# Reshaping a minibinder against thioredoxin

The target is thioredoxin from Pseudomonadota.

Target sequence: MISQLTSGNFDMAVRNAPGVHVIRFWAEWCHPCRVMQPMFEQAADELNRLVHFAEVNIDESPALANEFGVMSIPTMVVVRDGKPVARTVGALPKSAITQLAMSHLG

Starting minibinder: RRRIRRRYYILGLDDDGRLRVRARRDYEDDDDEEREKLDLKIRVDPDSRRSLRRAARRTVRFLRRNGFRIDSEDEISFQVDLQFQ

Here is the predicted structure of the unmutated complex.
Amino acid sequence: MISQLTSGNFDMAVRNAPGVHVIRFWAEWCHPCRVMQPMFEQAADELNRLVHFAEVNIDESPALANEFGVMSIPTMVVVRDGKPVARTVGALPKSAITQLAMSHLG
Amino acid sequence: RRRIRRRYYILGLDDDGRLRVRARRDYEDDDDEEREKLDLKIRVDPDSRRSLRRAARRTVRFLRRNGFRIDSEDEISFQVDLQFQ
Repeated sequence: MISQLTSGNFDMAVRNAPGVHVIRFWAEWCHPCRVMQPMFEQAADELNRLVHFAEVNIDESPALANEFGVMSIPTMVVVRDGKPVARTVGALPKSAITQLAMSHLG
Repeated sequence: RRRIRRRYYILGLDDDGRLRVRARRDYEDDDDEEREKLDLKIRVDPDSRRSLRRAARRTVRFLRRNGFRIDSEDEISFQVDLQFQ
């Protein structure tokens, strides 16, 4: 399951939550974001017990994108125990998404 | 790493493969909702370094003209390059 994040739920869902969170920043107008969506969903299904997957629509919650220094989309930010630990820009295939997420388990 | 507190912008690619720069200003600088439609679209030849540099310069110029402070043109250039990798 992929959580839909806004400024209203972000603190409880991510900032104050333990574990590894992979957050995708996207928008409807962004073609590579839409291309990436099924790969992100497949990665979320594969790692659903190990990693929390979430996304932020930057048109709906631009302050969150700004807070994490996201300047382009798609971008994934990895947050571990409330601290950003990685950022990757661009669409990735499922295997790269799962490897990114798994590299921060531990 | 410096956050723009009352302004933000985002780069991405649209359905036509153009670089799209979406920008919004905070309510202190935003007179109405029409300013939330600050939008630039640039056709880029991804095989041309000159085209990529021109797109970055146009992006910087667009943002500065609309009141954004740009500390590093190199960072924008980097983000533009990443869109086409």

All structures and binding effects described here are predicted by computation rather than measured in a laboratory.

## Candidate 1

The binder receives I4->L, Y8->R, Y9->E and Q79->H. On its first strand, I4 has no steady contact, Y8 rests against target P62 and N66, and Y9 against target M71. On its second helix, Q79 touches target M71 and hydrogen-bonds to target S72.

The result is a large predicted loss against the starting design, which remains the current lead. No reliable pose emerges. One possible cause is that charged glutamate poorly suits the target's nonpolar M71.

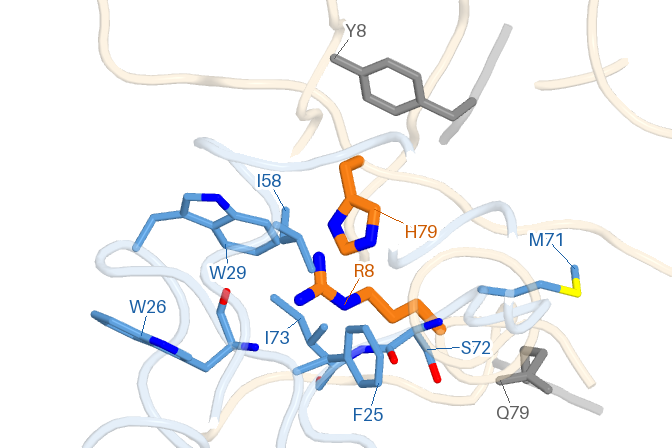
Y8->R and Q79->H are overlaid on the earlier pose with target W29, I58, M71 and S72, showing old side chains in gray, new ones in orange and target residues in blue. Throughout, dashed lines are the polar contacts of just the one model drawn; some don't hold up in repeat predictions, and the text doesn't count them.

## Candidate 2

The swaps are I10->F, Q79->I and Q83->Y. Binder I10 nestles among target W29, I58 and V70 through I73, while Q79 and Q83 hydrogen-bond to target S72 and the I73 backbone, respectively.

Together they are predicted to impair binding severely, leaving the pose uncertain. Phenylalanine may crowd the I10 pocket, and isoleucine cannot supply Q79's side-chain hydrogen bond.

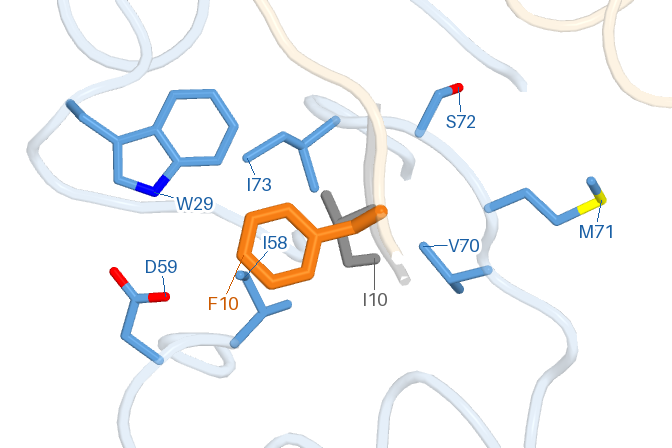
I10->F is overlaid on the earlier pose among target W29, I58, V70 and I73.

## Candidate 3

This candidate combines Y8->Q, Y9->F, Q79->H and L82->A. Binder Y8 meets target P62 and N66, Y9 and Q79 share target M71, Q79 also bonds to target S72, and L82 leans on target V89.

A predicted gain makes this the current lead, with all four swaps carried forward. Q8 and F9 keep their predecessors' partners. H79 does too, while also lying against target S72 and V89. A82 only grazes V89, which binder F78 now reaches. The smaller alanine may let the helix settle differently, though no swap can be credited alone.

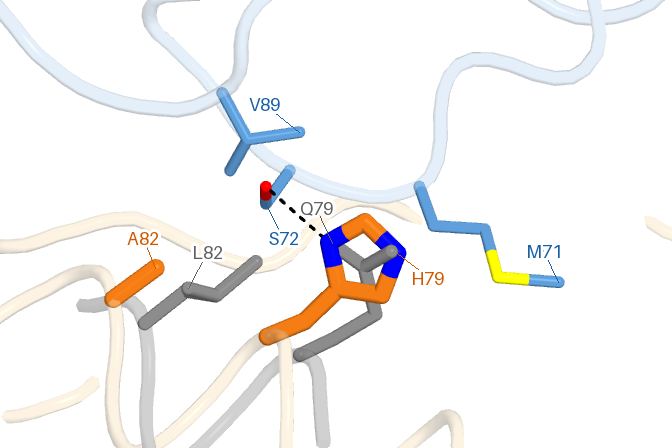
Q79->H and L82->A appear with target M71, S72 and V89.

## Candidate 4

Next come F9->Y, I10->T, E75->M and H79->R. Binder F9, E75 and H79 gather around target M71, and I10 sits among target W29, I58, V70 and I73.

The predicted loss is large, and the binder cannot be placed reliably. Smaller, polar threonine probably fills the hydrophobic pocket less well than isoleucine.

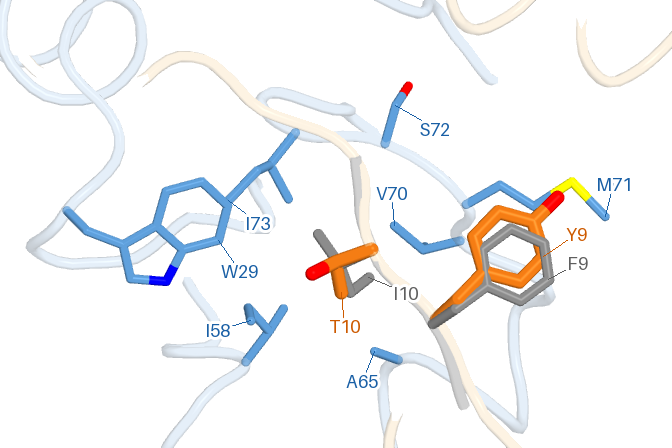
I10->T and F9->Y are overlaid on the earlier pose with target W29, I58 and M71.

## Candidate 5

The binder takes L11->I, L13->A, D14->P and E75->H. L11 forms backbone hydrogen bonds with target M71 and I73, as L13 does with target H31. D14 brushes target W29 and H31, and E75 touches target M71.

These swaps are predicted to impair binding greatly, and no dependable pose results. Proline, which restricts the backbone and lacks an amide hydrogen, may distort the strand that pairs with the target.

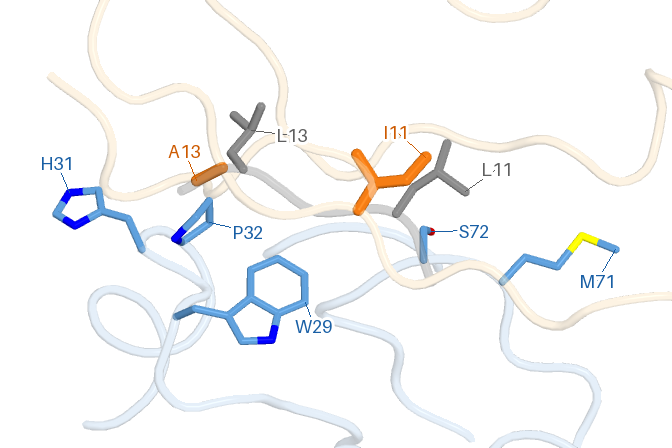
L11->I and L13->A are overlaid on the earlier pose near target H31, P32, M71 and S72.

## Candidate 6

Here the swaps are I10->L, L13->A, E75->L and Q83->G. Binder I10 occupies the hydrophobic pocket, L13 lies against target P32, E75 meets target M71, and Q83 bonds to the target's I73 backbone.

A large predicted loss follows, with no trustworthy contacts to inspect. Leucine branches differently from isoleucine and may fit the pocket poorly, while glycine could loosen the helix.

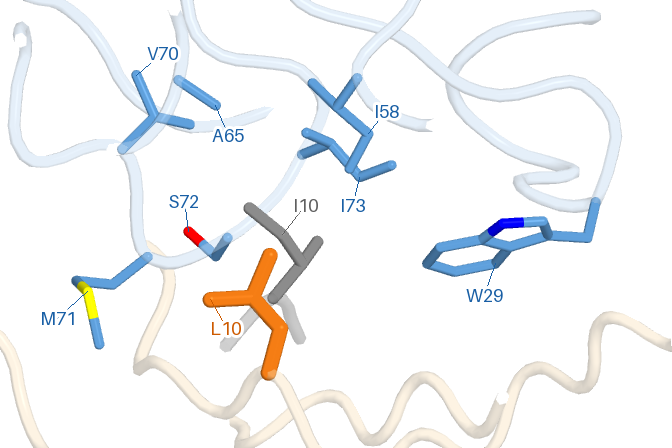
I10->L is shown among target W29, I58, V70 and I73.

## Candidate 7

This candidate carries L11->E, L13->P, D14->N and R22->A. Both binder leucines pair with the target backbone, and D14 grazes target W29 and H31. On the second strand, R22 touches target W29 and forms a salt bridge with target D59.

The combination is predicted to impair binding sharply, and its pose is unresolved. Proline may disrupt backbone pairing, and alanine cannot maintain the salt bridge.

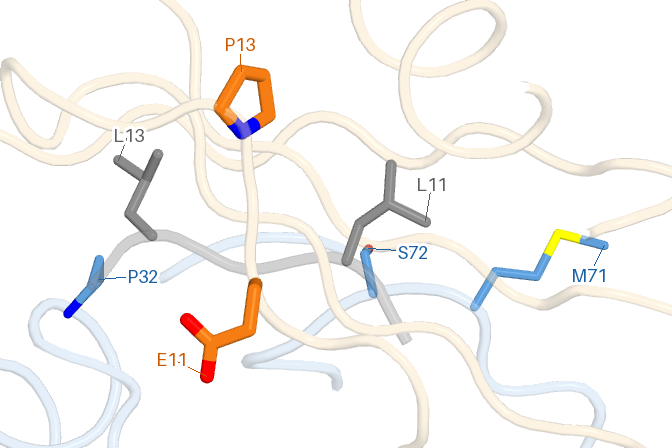
L11->E and L13->P are overlaid on the earlier pose beside target P32, M71 and S72.

## Candidate 8

The swaps are R20->H, R24->A, E75->K and Q83->H. In that order, the old residues contact target W29, P62, M71 and the I73 backbone.

The outcome is a predicted loss. H20 and K75 keep their partners, and H83 retains the backbone bond while adding contacts with target S72, P74 and V89. However, A24 has no steady contact, and binder Q8 lets go of target N66. Losses around target P62 and N66 may outweigh the added helix contacts.

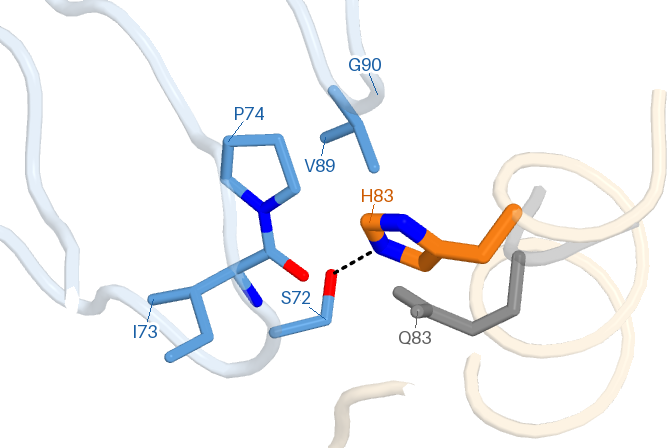
Q83->H appears with target S72, I73, P74 and V89.

## Candidate 9

Now the binder receives I4->L, L13->P and H79->Q. I4 has no steady partner, L13 engages target H31 and P32, and H79 spans target M71, S72 and V89.

This brings a large predicted loss and no credible pose. Glutamine at position 79 is compatible with the starting complex, so suspicion falls mainly on proline in the pairing strand.

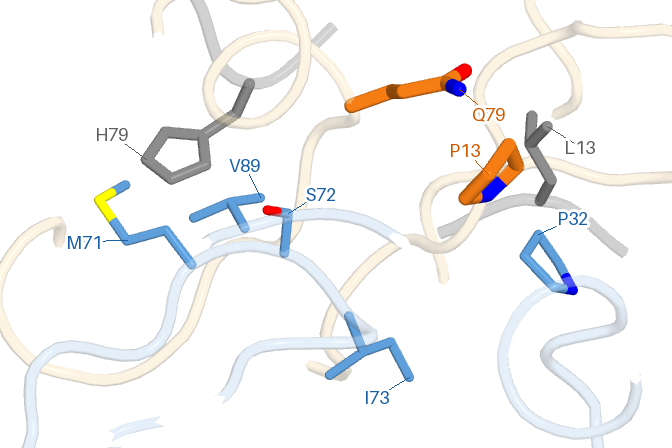
H79->Q and L13->P are drawn with target P32, M71, S72 and V89.

## Candidate 10

The swaps D32->G, R35->V and L38->D lie on the binder's third strand. None of the old residues steadily touches the target.

They are predicted to improve binding, and all three pass into the current lead. The new residues also lack steady target contacts. Elsewhere, binder R6 now touches target N66 and R7 forms a backbone hydrogen bond with it, while R22 leaves target W29. The contacts do not directly explain the gain, though a subtle adjustment of the fold is possible.

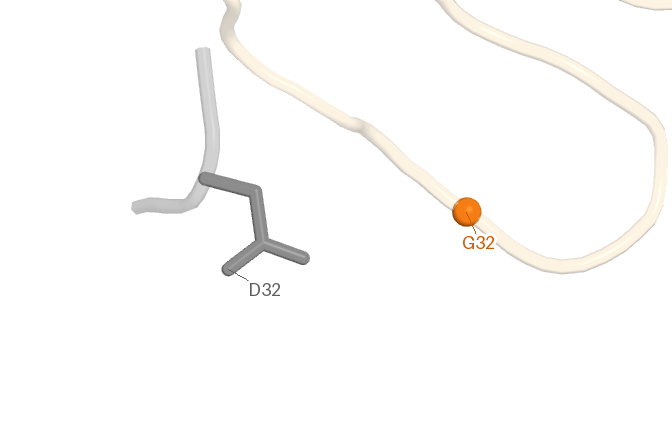
D32->G is shown with the old binder overlaid on the new pose and no target residue near enough to draw.

## Candidate 11

This candidate combines F9->Y, L11->A, L13->I and E75->N. Binder F9 and E75 touch target M71. Besides their backbone bonds, L11 and L13 rest against target S72 and P32, respectively.

The predicted loss is large. Y9, A11 and I13 preserve the old contacts, but N75 hardly reaches target M71. Binder R7 and Q8 lose target N66, and I10 loses target W29. Backbone pairing alone thus seems insufficient without a good side-chain fit around it.

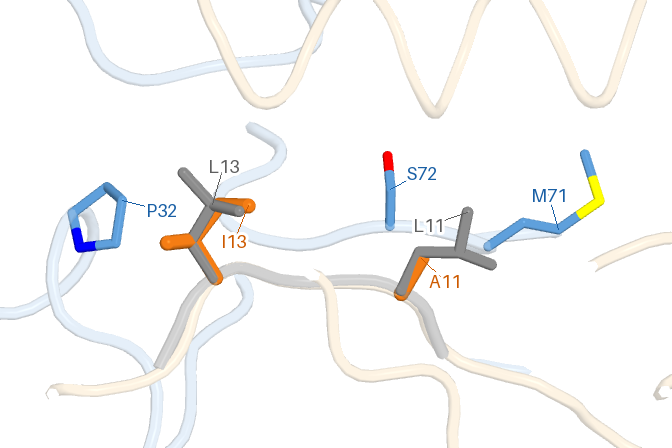
L11->A and L13->I appear beside target P32, M71 and S72.

## Candidate 12

Next are F9->L, R20->K and R24->L. Binder F9 lies against target M71 and R20 against target W29, while R24 touches target P62 and hydrogen-bonds to the target's D59 backbone.

The set is predicted to impair binding heavily, with no convincing placement. Leucine cannot replace R24's hydrogen bond, and the flat groups of phenylalanine and arginine may suit the target's methionine and tryptophan better than their replacements do.

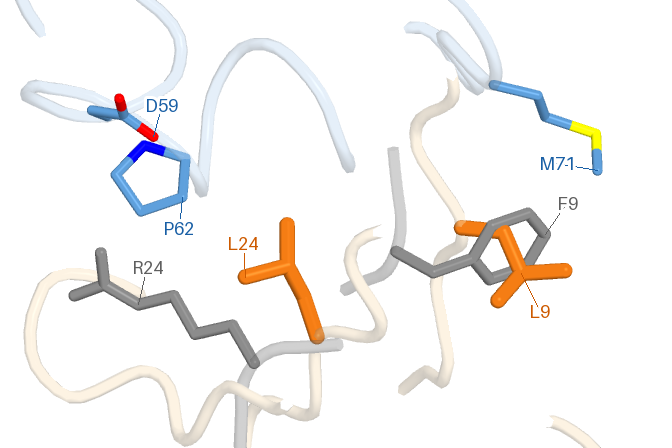
R24->L and F9->L are shown with target D59, P62 and M71.

## Candidate 13

The binder takes Q8->R, D29->E, A56->V and F78->V. Q8 touches target P62 and N66 and hydrogen-bonds to the P62 backbone. F78 meets target V89, while D29 and A56 have no steady partners.

A predicted loss results. R8 keeps both neighbors without the hydrogen bond, and binder R6 and R7 lose target N66. V78 falls short of target V89, though A82 now touches it. Glutamine's shorter, neutral side chain may seat this end of the strand better than arginine.

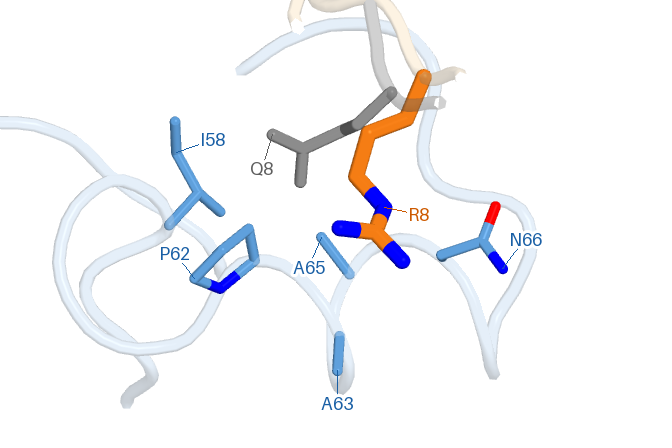
Q8->R is drawn with target P62, A63 and N66.

## Candidate 14

The swaps are I10->E, F78->P and Q83->L. Binder I10 fills the hydrophobic pocket, F78 touches target V89, and Q83 bonds to the target's I73 backbone.

They produce a large predicted loss and an uncertain pose. Burying a charge in the pocket is probably costly, and proline may kink the helix.

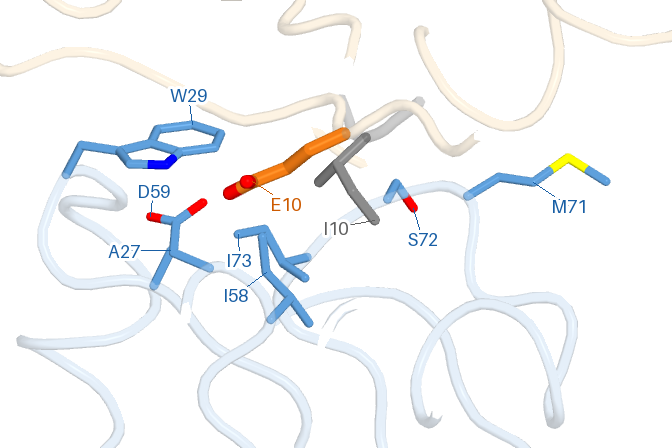
I10->E is overlaid on the earlier pose among target W29, I58, D59 and I73.

## Candidate 15

This candidate carries L13->V, F78->L and Q83->L. The old residues engage target H31 and P32, target V89, and the target's I73 backbone, respectively.

Predicted binding is essentially unchanged, so the current lead stays. V13 preserves its contacts, and L83 trades the hydrogen bond for contact with target S72. Target V89 loses binder positions 78 and 79 but gains A82. The helix appears able to compensate for some lost contacts.

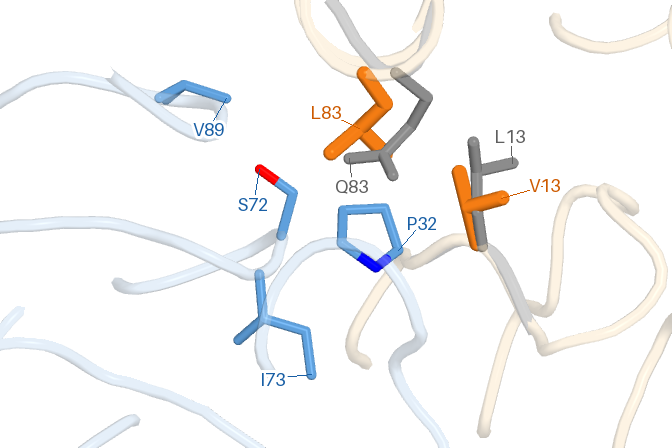
L13->V and Q83->L appear with target P32, S72, I73 and V89.

## Candidate 16

Here the binder receives R6->E, Q8->R, F9->M and R20->A. R6 touches target A63 and N66, Q8 target P62 and N66, F9 target M71, and R20 target W29.

The swaps are predicted to impair binding markedly, and no reliable complex emerges. Several supports may weaken together, since alanine probably cannot reach target W29 and arginine at position 8 lacks Q8's hydrogen bond in candidate 13.

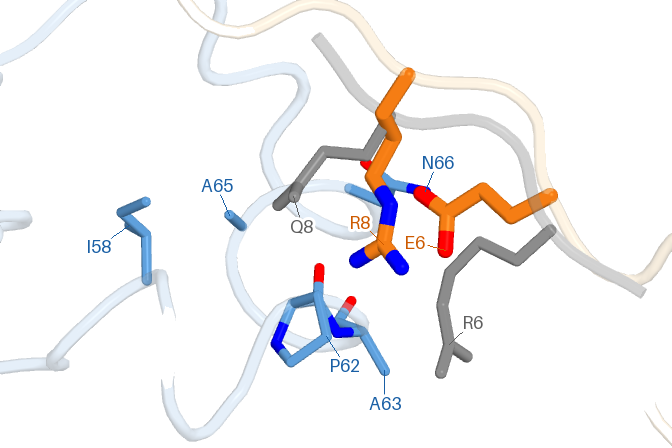
Q8->R and R6->E are overlaid on the earlier pose near target P62, A63 and N66.

## Candidate 17

The swaps are R24->K, H79->Y and Q83->N. The old residues hydrogen-bond to the target's D59 backbone, S72 and I73 backbone, respectively.

A large predicted loss leaves the pose in doubt. Hydrogen bonds depend on reach and direction, so even related side chains may miss their partners, and tyrosine could crowd target M71 and V89.

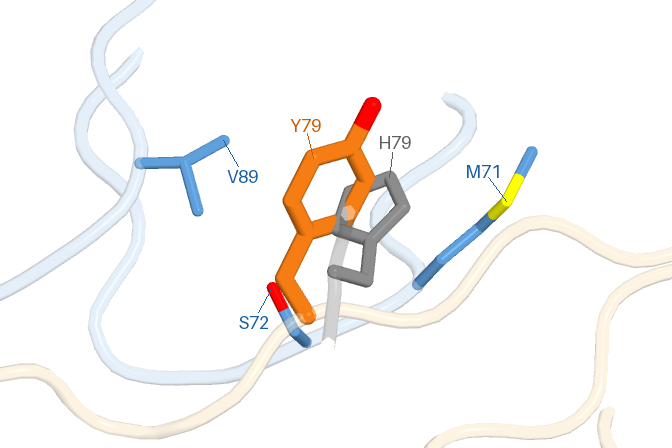
H79->Y is overlaid on the earlier pose with target M71, S72 and V89.

## Candidate 18

This candidate combines Q8->L, I10->Y, L11->T and Q83->Y. Binder Q8, L11 and Q83 all hydrogen-bond to the target backbone, and I10 sits in the pocket beside target W29.

It is predicted to impair binding severely, without a dependable pose. Tyrosine may be too bulky for the pocket, consistent with phenylalanine in candidate 2, although both candidates also carry Y83.

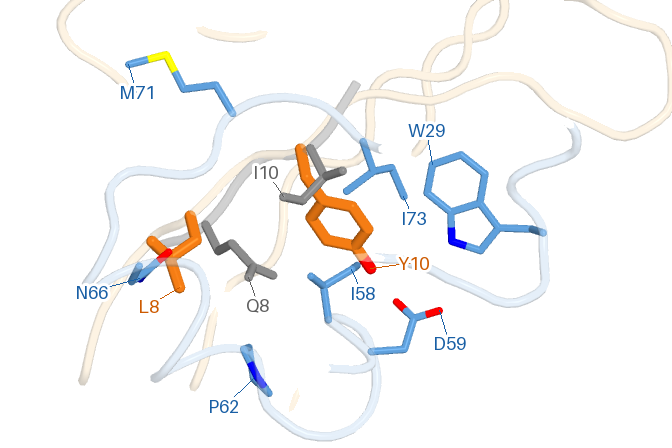
I10->Y and Q8->L are overlaid on the earlier pose with target W29, I58, P62 and N66.

## Candidate 19

The binder takes L11->E, G12->P and H79->F. L11 pairs with the backbone of target M71 and I73, G12 skims target W29 and I73, and H79 hydrogen-bonds to target S72.

The predicted loss is large, and the placement is unreliable. Proline may bend the pairing strand, while phenylalanine lacks histidine's hydrogen-bonding nitrogens.

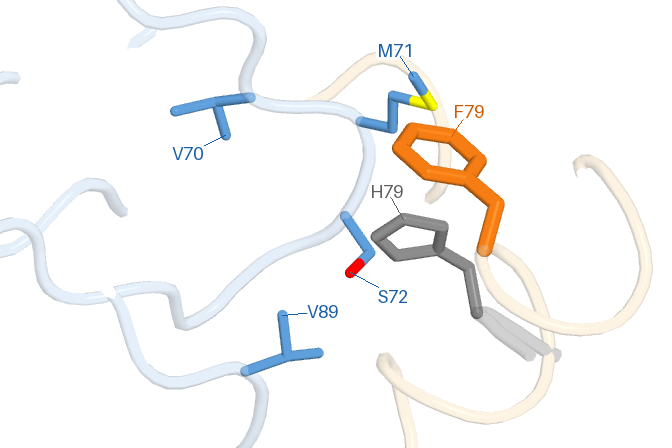
H79->F is overlaid on the earlier pose beside target V70, M71, S72 and V89.

## The final design

Candidate 10 is the best overall, with a large predicted gain over the start. It carries Y8->Q, Y9->F, D32->G, R35->V, L38->D, Q79->H and L82->A, and its interface is modelled with confidence.

Final sequence: RRRIRRRQFILGLDDDGRLRVRARRDYEDDDGEEVEKDDLKIRVDPDSRRSLRRAARRTVRFLRRNGFRIDSEDEISFHVDAQFQ

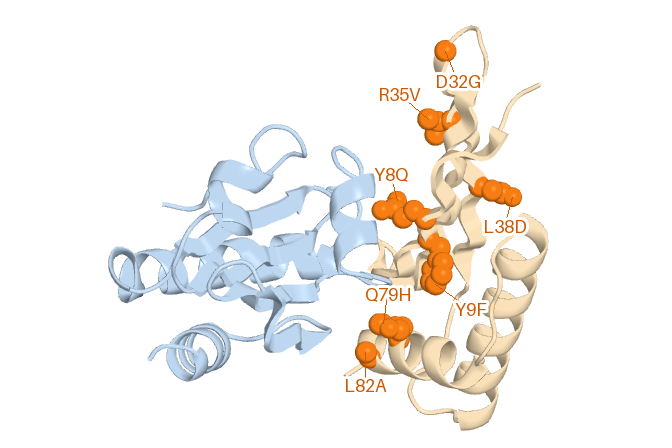
The whole final complex shows the target in pale blue and the binder in pale orange, with side chains that differ from the start as orange spheres.

## What this target wants from a binder

The predictions favor a binder strand whose backbone pairs with target M71 and I73 at position 11 and with target H31 at position 13. Leucine suits both positions, and valine appears tolerable at 13. Binder I10 supplies a branched hydrophobic side chain for the pocket of target W29, I58, V70 and I73. Beside it, the favored choices are aromatic F9 against target M71 and neutral, polar Q8 near target P62 and N66, with R6 and R7 also holding that asparagine.

Around this strand, the best model places binder R20 on target W29, R22 and R24 at target D59, and acidic D15 against target H31 and R34. On the helix, it uses E75 against target M71 and a compact, hydrogen-bonding H79 at target S72, together with a small A82. Positions 78 and 83 seem more forgiving, and swaps away from the interface can also bring a predicted gain.

The predictions disfavor proline in the pairing strand, charged, polar or aromatic replacements for I10, and removal of the second strand's target-facing arginines. Even leucine at position 10 appears only in a candidate with a large predicted loss. Because every candidate changes several residues, these preferences for individual positions remain inferences.